# Fitting a nanobody to a thioredoxin domain-containing protein

A glycine sits near the end of a helix in our target, a thioredoxin domain-containing protein. With no side chain, it leaves its backbone open to hydrogen bonds from a binder. All structures and outcomes here are computed, and none comes from a measurement.

Target sequence: MAMRIHRPREDAEFTFILGMSGVPVLAYFIGTWPKAIEPCRVMDLVVGGIADEYTGRLTAARVDIARCPAATERYGITGAPSYVLLKEGEAVAHGTGPMTIAEMREFVDGHL

Starting nanobody: EVQLVESGGGVVQPGGSLRLSCAASGFTFSKRKLYWYRQAAGIERELIAYIGSYGLIYYVDSVKGRFTISRDNSENTMYLQMNSLRAEDTGLYYCARRKEGSGDPDPSSLEYFHWGQGTLVTVSS

Predicted structure:
Amino acid sequence: MAMRIHRPREDAEFTFILGMSGVPVLAYFIGTWPKAIEPCRVMDLVVGGIADEYTGRLTAARVDIARCPAATERYGITGAPSYVLLKEGEAVAHGTGPMTIAEMREFVDGHL
Amino acid sequence: EVQLVESGGGVVQPGGSLRLSCAASGFTFSKRKLYWYRQAAGIERELIAYIGSYGLIYYVDSVKGRFTISRDNSENTMYLQMNSLRAEDTGLYYCARRKEGSGDPDPSSLEYFHWGQGTLVTVSS
């Protein structure tokens, strides 16, 4: 089965994913410091569910803040979890903090 | 109708330079990602670079530092400046734009692009 959540290891891979996607990309930025670990783990499940629900209309990318410093800076990410909905590489929506699946659905629907 | 027309190909010596152009029409050029692909004999087309509408640029490793992609939105034209050319750079060079509604699970599929006719680049002694 193809993975619906991309996990770029570095900025170049994230940029590749953005270029090759034919649909908007939900980029969720994760951190690995103690306070970020549990909220980001929960969001893996939420974003996974959204990616499945929106197959063919949206793809997701899990972006490690430390591994992708250029993306982090480019989209103004200051904490984790954070979310950016990207169309053609442009951020059309920003979100911060943990979300339920219902909140995430509302976030993406408002900008698709 | 989407049209993409490549030009600027030719024969150059190894180490030489060449500048390709892709003239585009039939869509809002400034709003679209654009791609350069190349195809050597007997091989499938491969991505070499793309340029986004908002400044994102990507190069495959084999051309990084040697090739420069750019665009001029006022002229509806994308460019590829190729420096330090090598024999392995020989091939047909295509510009491409992704088709509308092509969000299937394999985003790298070549069937989901509009293609130009290609311009031939030959790097030989």
């Amino acid at each position: 089965m193809a993975m619906r959540i991309h996990r770029p290891r570095e900025d170049a891979e994230f940029t590749f994913i953005l270029g090759m996607s034919g649909v908007p990309v939900l980029a969720y930025f994760i951190g690995t410091w103690p306070k970020a670990i549990e909220p980001c783990r929960v969001m893996d499940l939420v974003v996974g569910g959204i990616a499945d629900e929106y197959t063919g209309r949206l793809t997701a990318a899990r972006v490690d803040i430390a591994r992708c410093p250029a993306a982090t800076e480019r989209y103004g990410i200051t904490g984790a979890p954070s979310y950016v909905l990207l169309k053609e590489g442009e951020a059309v929506a920003h979100g911060t903090g943990p979300m339920t699946i219902a909140e995430m659905r509302e976030f993406v629907d408002g900008h698709l | 109708e989407v049209q993409l027309v490549e030009s600027g190909g030719g024969v150059v010596q190894p180490g030489g330079s060449l500048r390709l152009s892709c003239a585009a029409s039939g869509f809002t050029f400034s709003k679209r990602k654009l791609y350069w692909y190349r195809q050597a004999a007997g091989i499938e087309r491969e991505l070499i670079a793309y340029i986004g509408s908002y400044g994102l640029i990507y190069y495959v490793d084999s051309v990084k530092g040697r090739f420069t992609i750019s665009r001029d939105n006022s002229e509806n034209t994308m460019y590829l400046q190729m420096n330090s050319l090598r024999a392995e750079d020989t091939g047909l060079y295509y510009c491409a734009r992704r088709k509308e509604g092509s969000g299937d699970p394999d985003p790298s599929s070549l069937e989901y692009f509009h293609w130009g006719q290609g311009t031939l680049v030959t790097v030989s002694s």

Residues are numbered sequentially along each chain, not by an antibody scheme. The glycine is target G19, and binder K33, Y35 and Y50 all hydrogen-bond to its backbone. Each variant mutates the baseline, the best nanobody so far, and is compared with it.

## 1. Y58W and P107D

Binder Y58, in CDR2, rests against target F16, while P107, in CDR3, grazes target M20. What do Y58W and P107D do together?

Prediction: The variant is predicted to bind better and becomes the baseline. W58 contacts target T15 and F16 and hydrogen-bonds to the A12 backbone, while D107 finds no lasting partner. The larger ring probably helps, though neither mutation is tested alone.

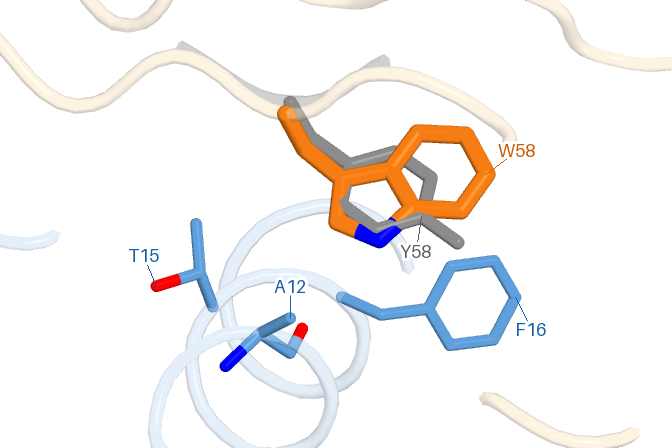
Y58W beside target A12, T15 and F16, with the old side chain gray, the new one orange and target residues blue. Only one of the repeated predictions is pictured each time, with dashes for its possible hydrogen bonds; some don't hold up in repeat predictions, and the text doesn't count them.

## 2. K31Y and Y50A

Binder K31, in CDR1, only brushes target E88. Y50, in CDR2, lies against target T15 and G19 and hydrogen-bonds to both backbones. How does K31Y with Y50A fare?

Prediction: Predicted binding is far weaker, and no reliable pose emerges. Alanine lacks both the ring and the hydroxyl of Y50, a likely cause, although K31Y may contribute.

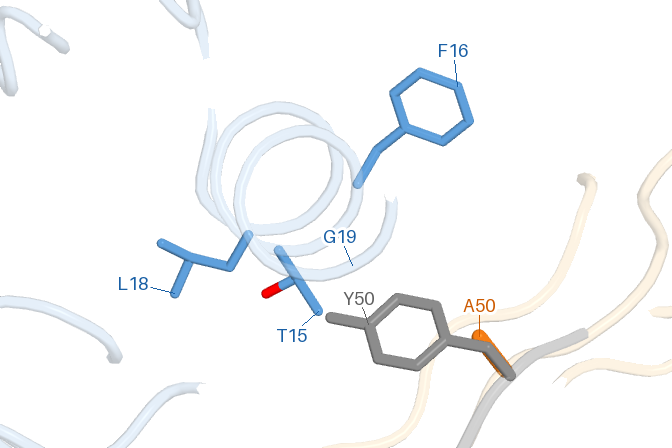
Y50A laid onto the baseline pose, near target T15, F16, L18 and G19.

## 3. L56Q and F113V

Binder L56, in CDR2, nestles among target T15, L18 and R74, and F113, in CDR3, lightly touches target M20. What follows from L56Q and F113V?

Prediction: The pair is expected to reduce affinity sharply, leaving the binder's placement uncertain. One mutation adds polarity and the other removes hydrophobic bulk, so either could be responsible.

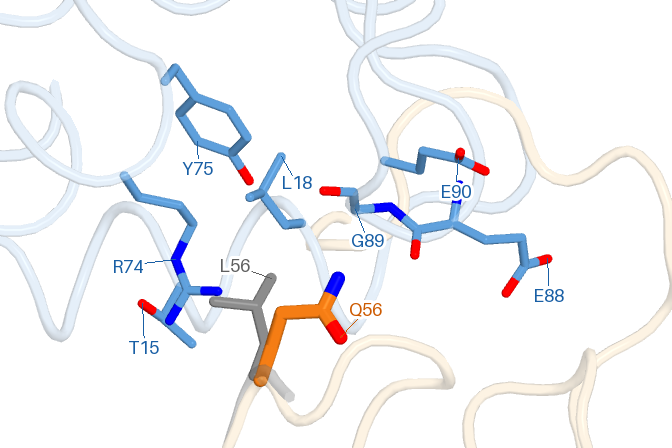
L56Q laid onto the baseline pose, near target T15, L18 and R74.

## 4. K33Y and L56Q

Binder K33, in CDR1, hydrogen-bonds to the target backbone at L18, G19 and S21 and leans on G19 and E88. What if K33Y accompanies L56Q, which again replaces the leucine beside target L18?

Prediction: This combination is computed to be highly unfavorable, with no dependable pose. Lysine's amine can serve several backbone carbonyls at a helix end, which tyrosine probably cannot match. Its effect cannot be separated from that of L56Q.

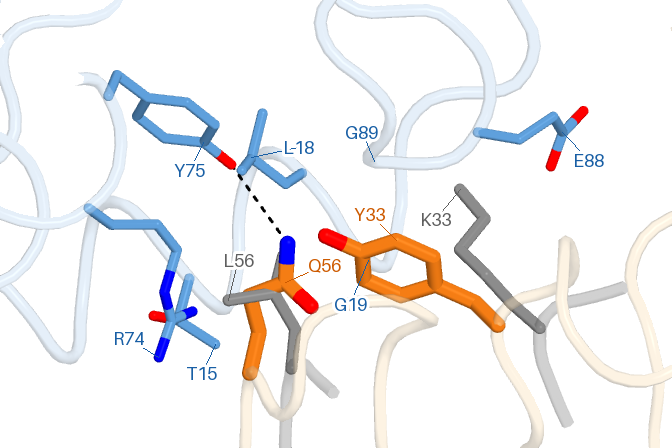
K33Y and L56Q with target T15, L18, G19, R74 and E88.

## 5. R32K and P105A

Binder R32, in CDR1, skims target E88, while P105, in CDR3, contacts target H6, I17, M20, S21 and T59. Where do R32K and P105A lead?

Prediction: Predicted binding is about the same, so the baseline stays. K32 still skims E88. A105 keeps I17, M20 and S21, loses H6 and hydrogen-bonds to T59 through its backbone. Binder G101 gains a backbone hydrogen bond with target G22, and binder D104 meets T59, perhaps offsetting the lost packing.

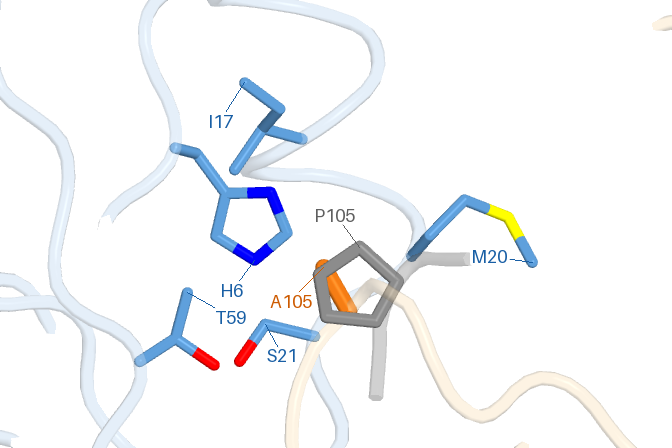
P105A among target H6, I17, M20, S21 and T59.

## 6. Y50A and P105D

Y50A again removes the ring against target T15 and G19, and P105D replaces the proline beside target I17 and M20. How does the design respond?

Prediction: It is predicted to bind much worse and cannot be placed with confidence. Losing the tyrosine's hydrogen bonds and putting a charge beside hydrophobic residues are both plausible costs.

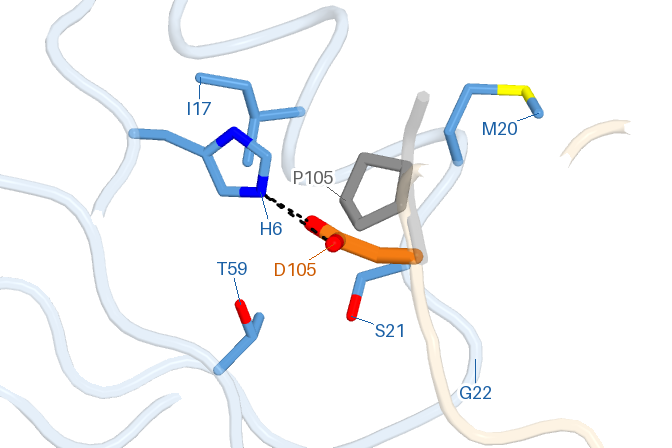
P105D near target H6, I17, M20, S21 and T59.

## 7. K33T and S102T

Binder K33 reaches the target backbone around G19, whereas S102, in CDR3, just grazes target G22 and V23. What comes of K33T with S102T?

Prediction: The mutations are predicted to impair binding severely, and no clear pose results. Threonine is probably too short to make lysine's hydrogen bonds, though S102T may also matter.

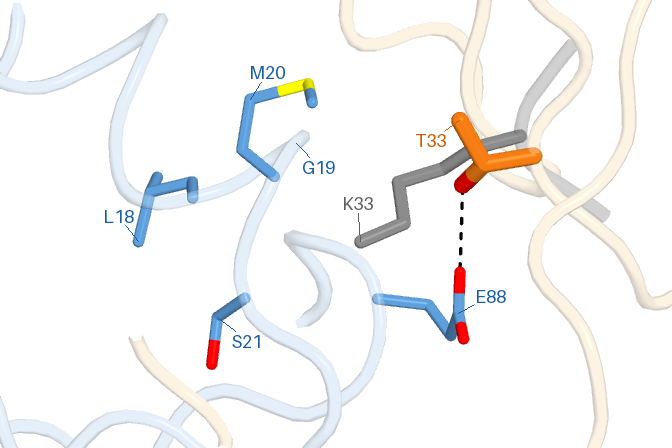
K33T near target L18, G19, S21 and E88.

## 8. Y54R and P105I

Binder Y54, in CDR2, touches and hydrogen-bonds to target E90, and P105 occupies the patch around target I17. What is the effect of Y54R and P105I?

Prediction: Predicted binding is weaker. Arginine could in principle pair with E90, but without a trustworthy pose, contacts cannot show which mutation is costly.

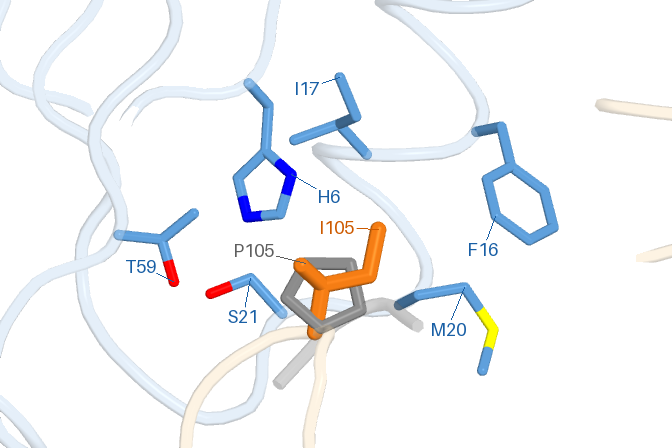
P105I near target H6, F16, I17, M20, S21 and T59.

## 9. Y54V

What happens when Y54V alone removes the binder's hydroxyl and ring from beside target E90?

Prediction: The mutation is computed to be roughly neutral and is not kept. V54 still touches E90 without hydrogen-bonding to it, suggesting that this bond adds little, perhaps because water competes for it.

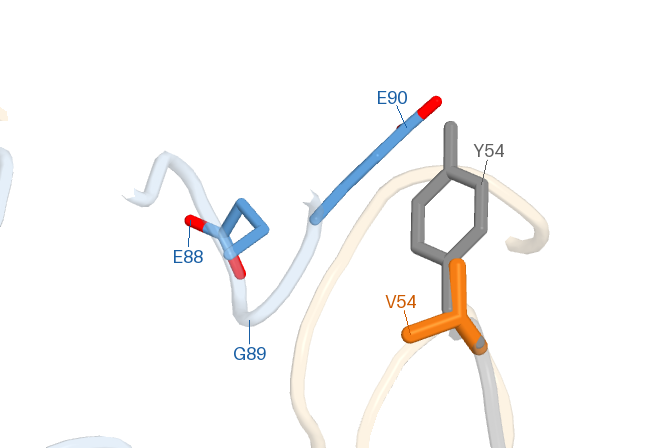
Y54V beside target E88, G89 and E90.

## 10. P105M and F113S

Binder P105 lies against target M20 and its neighbors, while F113 makes only glancing contact with M20. How do P105M and F113S compare with the baseline?

Prediction: They are expected to reduce affinity, and the pose is unresolved. Methionine may loosen the loop, or serine may remove support that the aromatic ring provides.

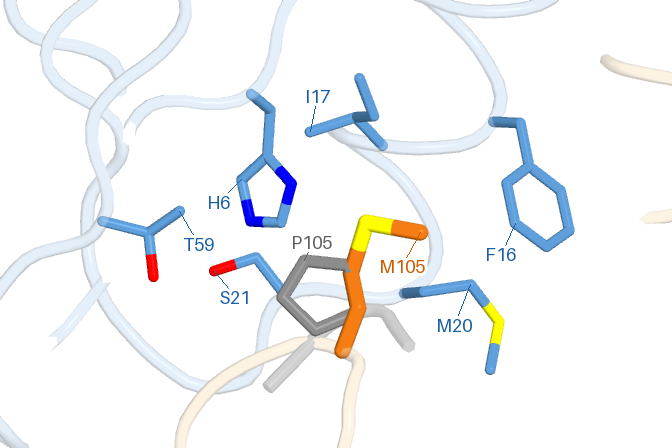
P105M near target H6, I17, M20, S21 and T59.

## 11. L56R

Binder L56 sits among target T15, L18 and R74. What does L56R do on its own?

Prediction: Predicted binding is far weaker, with no convincing pose. This time the loss belongs to position 56 alone. Arginine probably disrupts the nonpolar fit against L18 while bringing a positive charge close to R74.

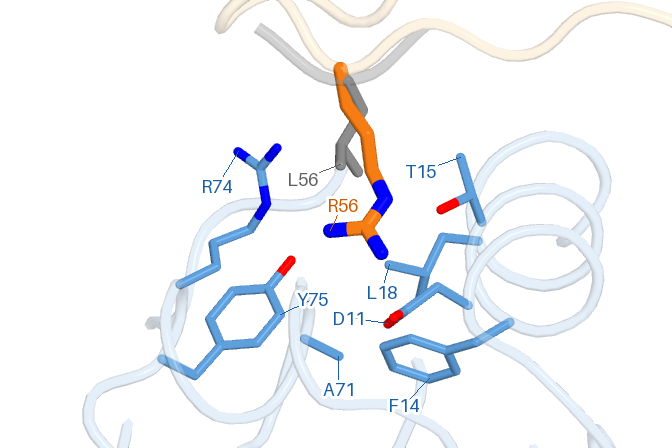
L56R laid onto the baseline pose, near target T15, L18, R74 and Y75.

## 12. S53G and L56H

Binder S53, in CDR2, hardly meets target E88. What if S53G is paired with L56H, which puts a ring where leucine contacts target T15, L18 and R74?

Prediction: The variant is predicted to bind far worse, and its placement is uncertain. Glutamine, arginine and histidine all accompany large losses, suggesting that position 56 needs a nonpolar side chain. Added flexibility from S53G could contribute.

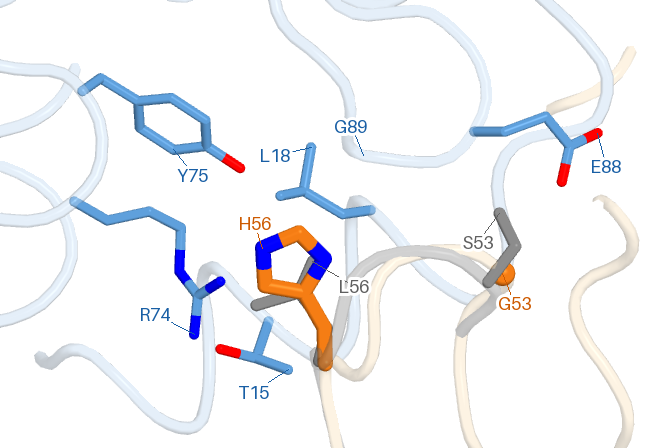
L56H and S53G laid onto the baseline pose, near target T15, L18, R74 and E88.

## 13. K33R and S102F

Binder K33 bonds to the backbone of target L18, G19 and S21 and touches E88, while S102 skims target G22 and V23. What do K33R and S102F bring?

Prediction: Predicted binding is stronger, and both mutations enter the baseline. R33 keeps those contacts and adds a salt bridge and a backbone hydrogen bond to E88, which binder Y54 now also touches. F102 only grazes V23. Unlike tyrosine or threonine, arginine preserves reach and charge, making it the likelier contributor, though it is not tested alone.

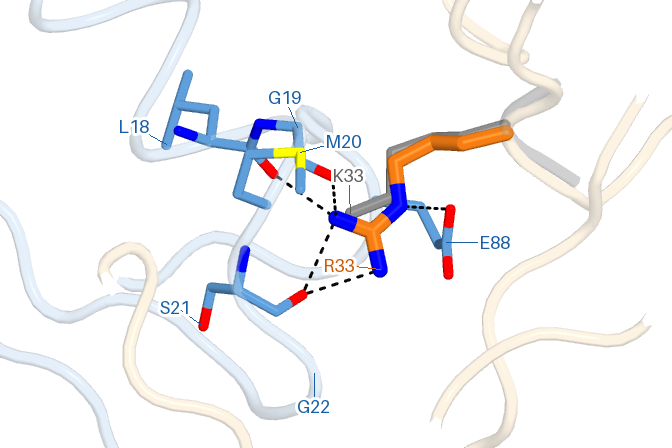
K33R with target L18, G19, S21 and E88.

## 14. P105I and D107P

Binder P105 now contacts target H6, I17, S21 and T59, and D107 has no stable partner. How does P105I fare alongside D107P?

Prediction: The pair is expected to enhance affinity and is carried forward. I105 meets target H6, M20 and S21, and the restored P107 rests on target F16, although binder Y54 loses its E88 contact. Hydrophobic packing may explain the gain. P105I also appears in variant 8, so its companion mutations seem to matter.

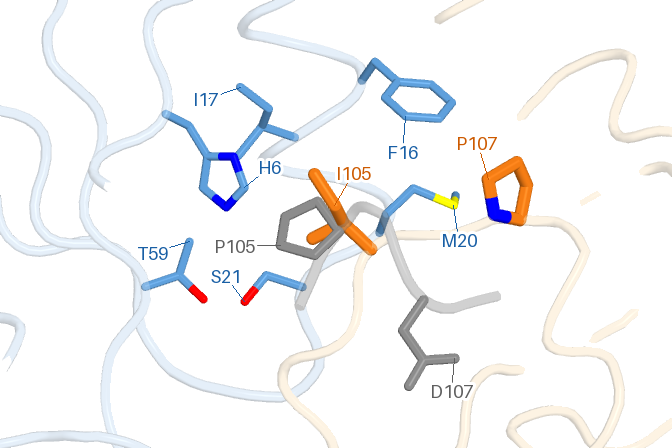
P105I and D107P with target H6, F16, M20 and S21.

## 15. W58Y and G103A

In this baseline, binder W58 contacts only target F16, while G103, in CDR3, brushes target G22, V23 and T59. What results from W58Y and G103A?

Prediction: Together they are computed to be favorable, giving a new baseline. Y58 keeps F16, and A103 reaches target G56. Tryptophan's extra contacts from variant 1 are already gone, so restoring tyrosine may cost little, while alanine may steady the loop.

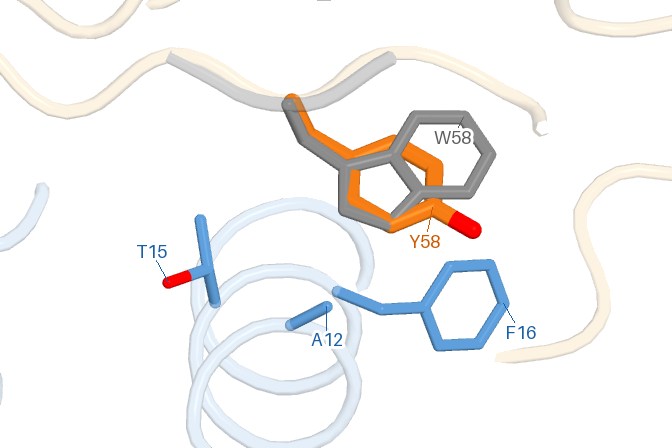
W58Y beside target A12, T15 and F16.

## 16. Y35L

Binder Y35, in CDR1, hydrogen-bonds to the target G19 backbone and presses against G19 and M20. What does Y35L change?

Prediction: The mutation is predicted to improve binding and is kept. L35 scarcely reaches G19 and M20, and binder R33 loses its packing against target E88. The contacts do not explain this gain.

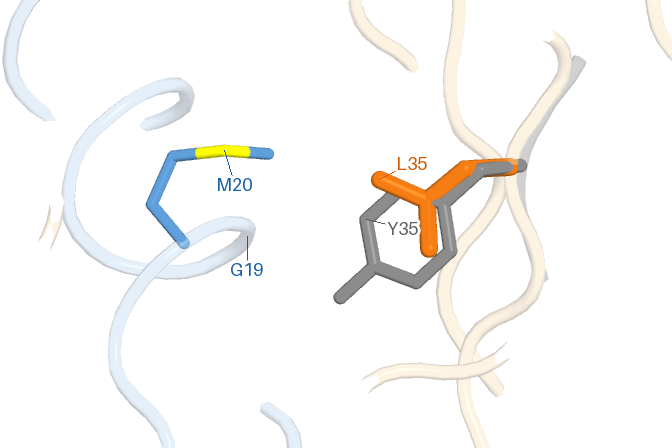
Y35L beside target G19 and M20.

## 17. F113M

Binder F113 still only grazes target M20. What happens with F113M, which trades one hydrophobic side chain for another?

Prediction: Predicted binding is much weaker, with no reliable pose, and the baseline stands. So slight a contact cannot account for this. The ring may support the shape of CDR3, which would also fit the losses in variants carrying F113V and F113S.

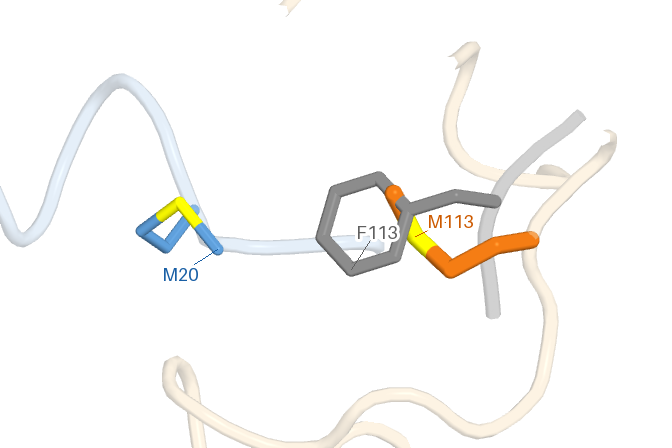
F113M near target M20.

## What this target wants from a binder

Variant 16 is the best design, predicted to bind far better than the start. It carries K33R, Y35L, S102F, G103A and P105I, with positions 58 and 107 back at their starting residues.

Final nanobody: EVQLVESGGGVVQPGGSLRLSCAASGFTFSKRRLLWYRQAAGIERELIAYIGSYGLIYYVDSVKGRFTISRDNSENTMYLQMNSLRAEDTGLYYCARRKEGFADIDPSSLEYFHWGQGTLVTVSS

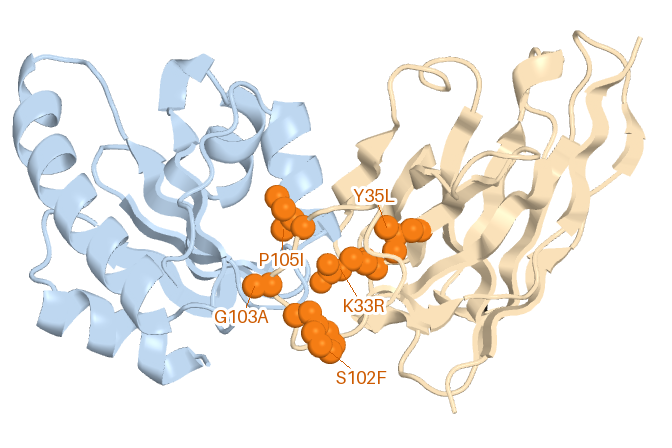
The final complex, with the target pale blue, the binder pale orange and side chains that differ from the start as orange spheres.

The final interface is confidently modelled. The predictions favor a long, positive side chain at binder position 33, where arginine engages both the target backbone around G19 and the charge of E88. They also favor tyrosine at 50 for hydrogen bonds to target T15 and G19, and leucine at 56 against target T15, L18 and R74.

Binder L47, Y58, I105 and P107 cover the target's hydrophobic F16 and M20, while the backbone of binder G101 and F102 pairs with target G22. Leucine is preferred to tyrosine at 35, and position 54 tolerates valine.

The predictions argue against polar or charged residues at 56 and against replacing F113, despite its minimal contact. Alanine at 50 and threonine or tyrosine at 33 also look best avoided, though that evidence comes only from paired mutations.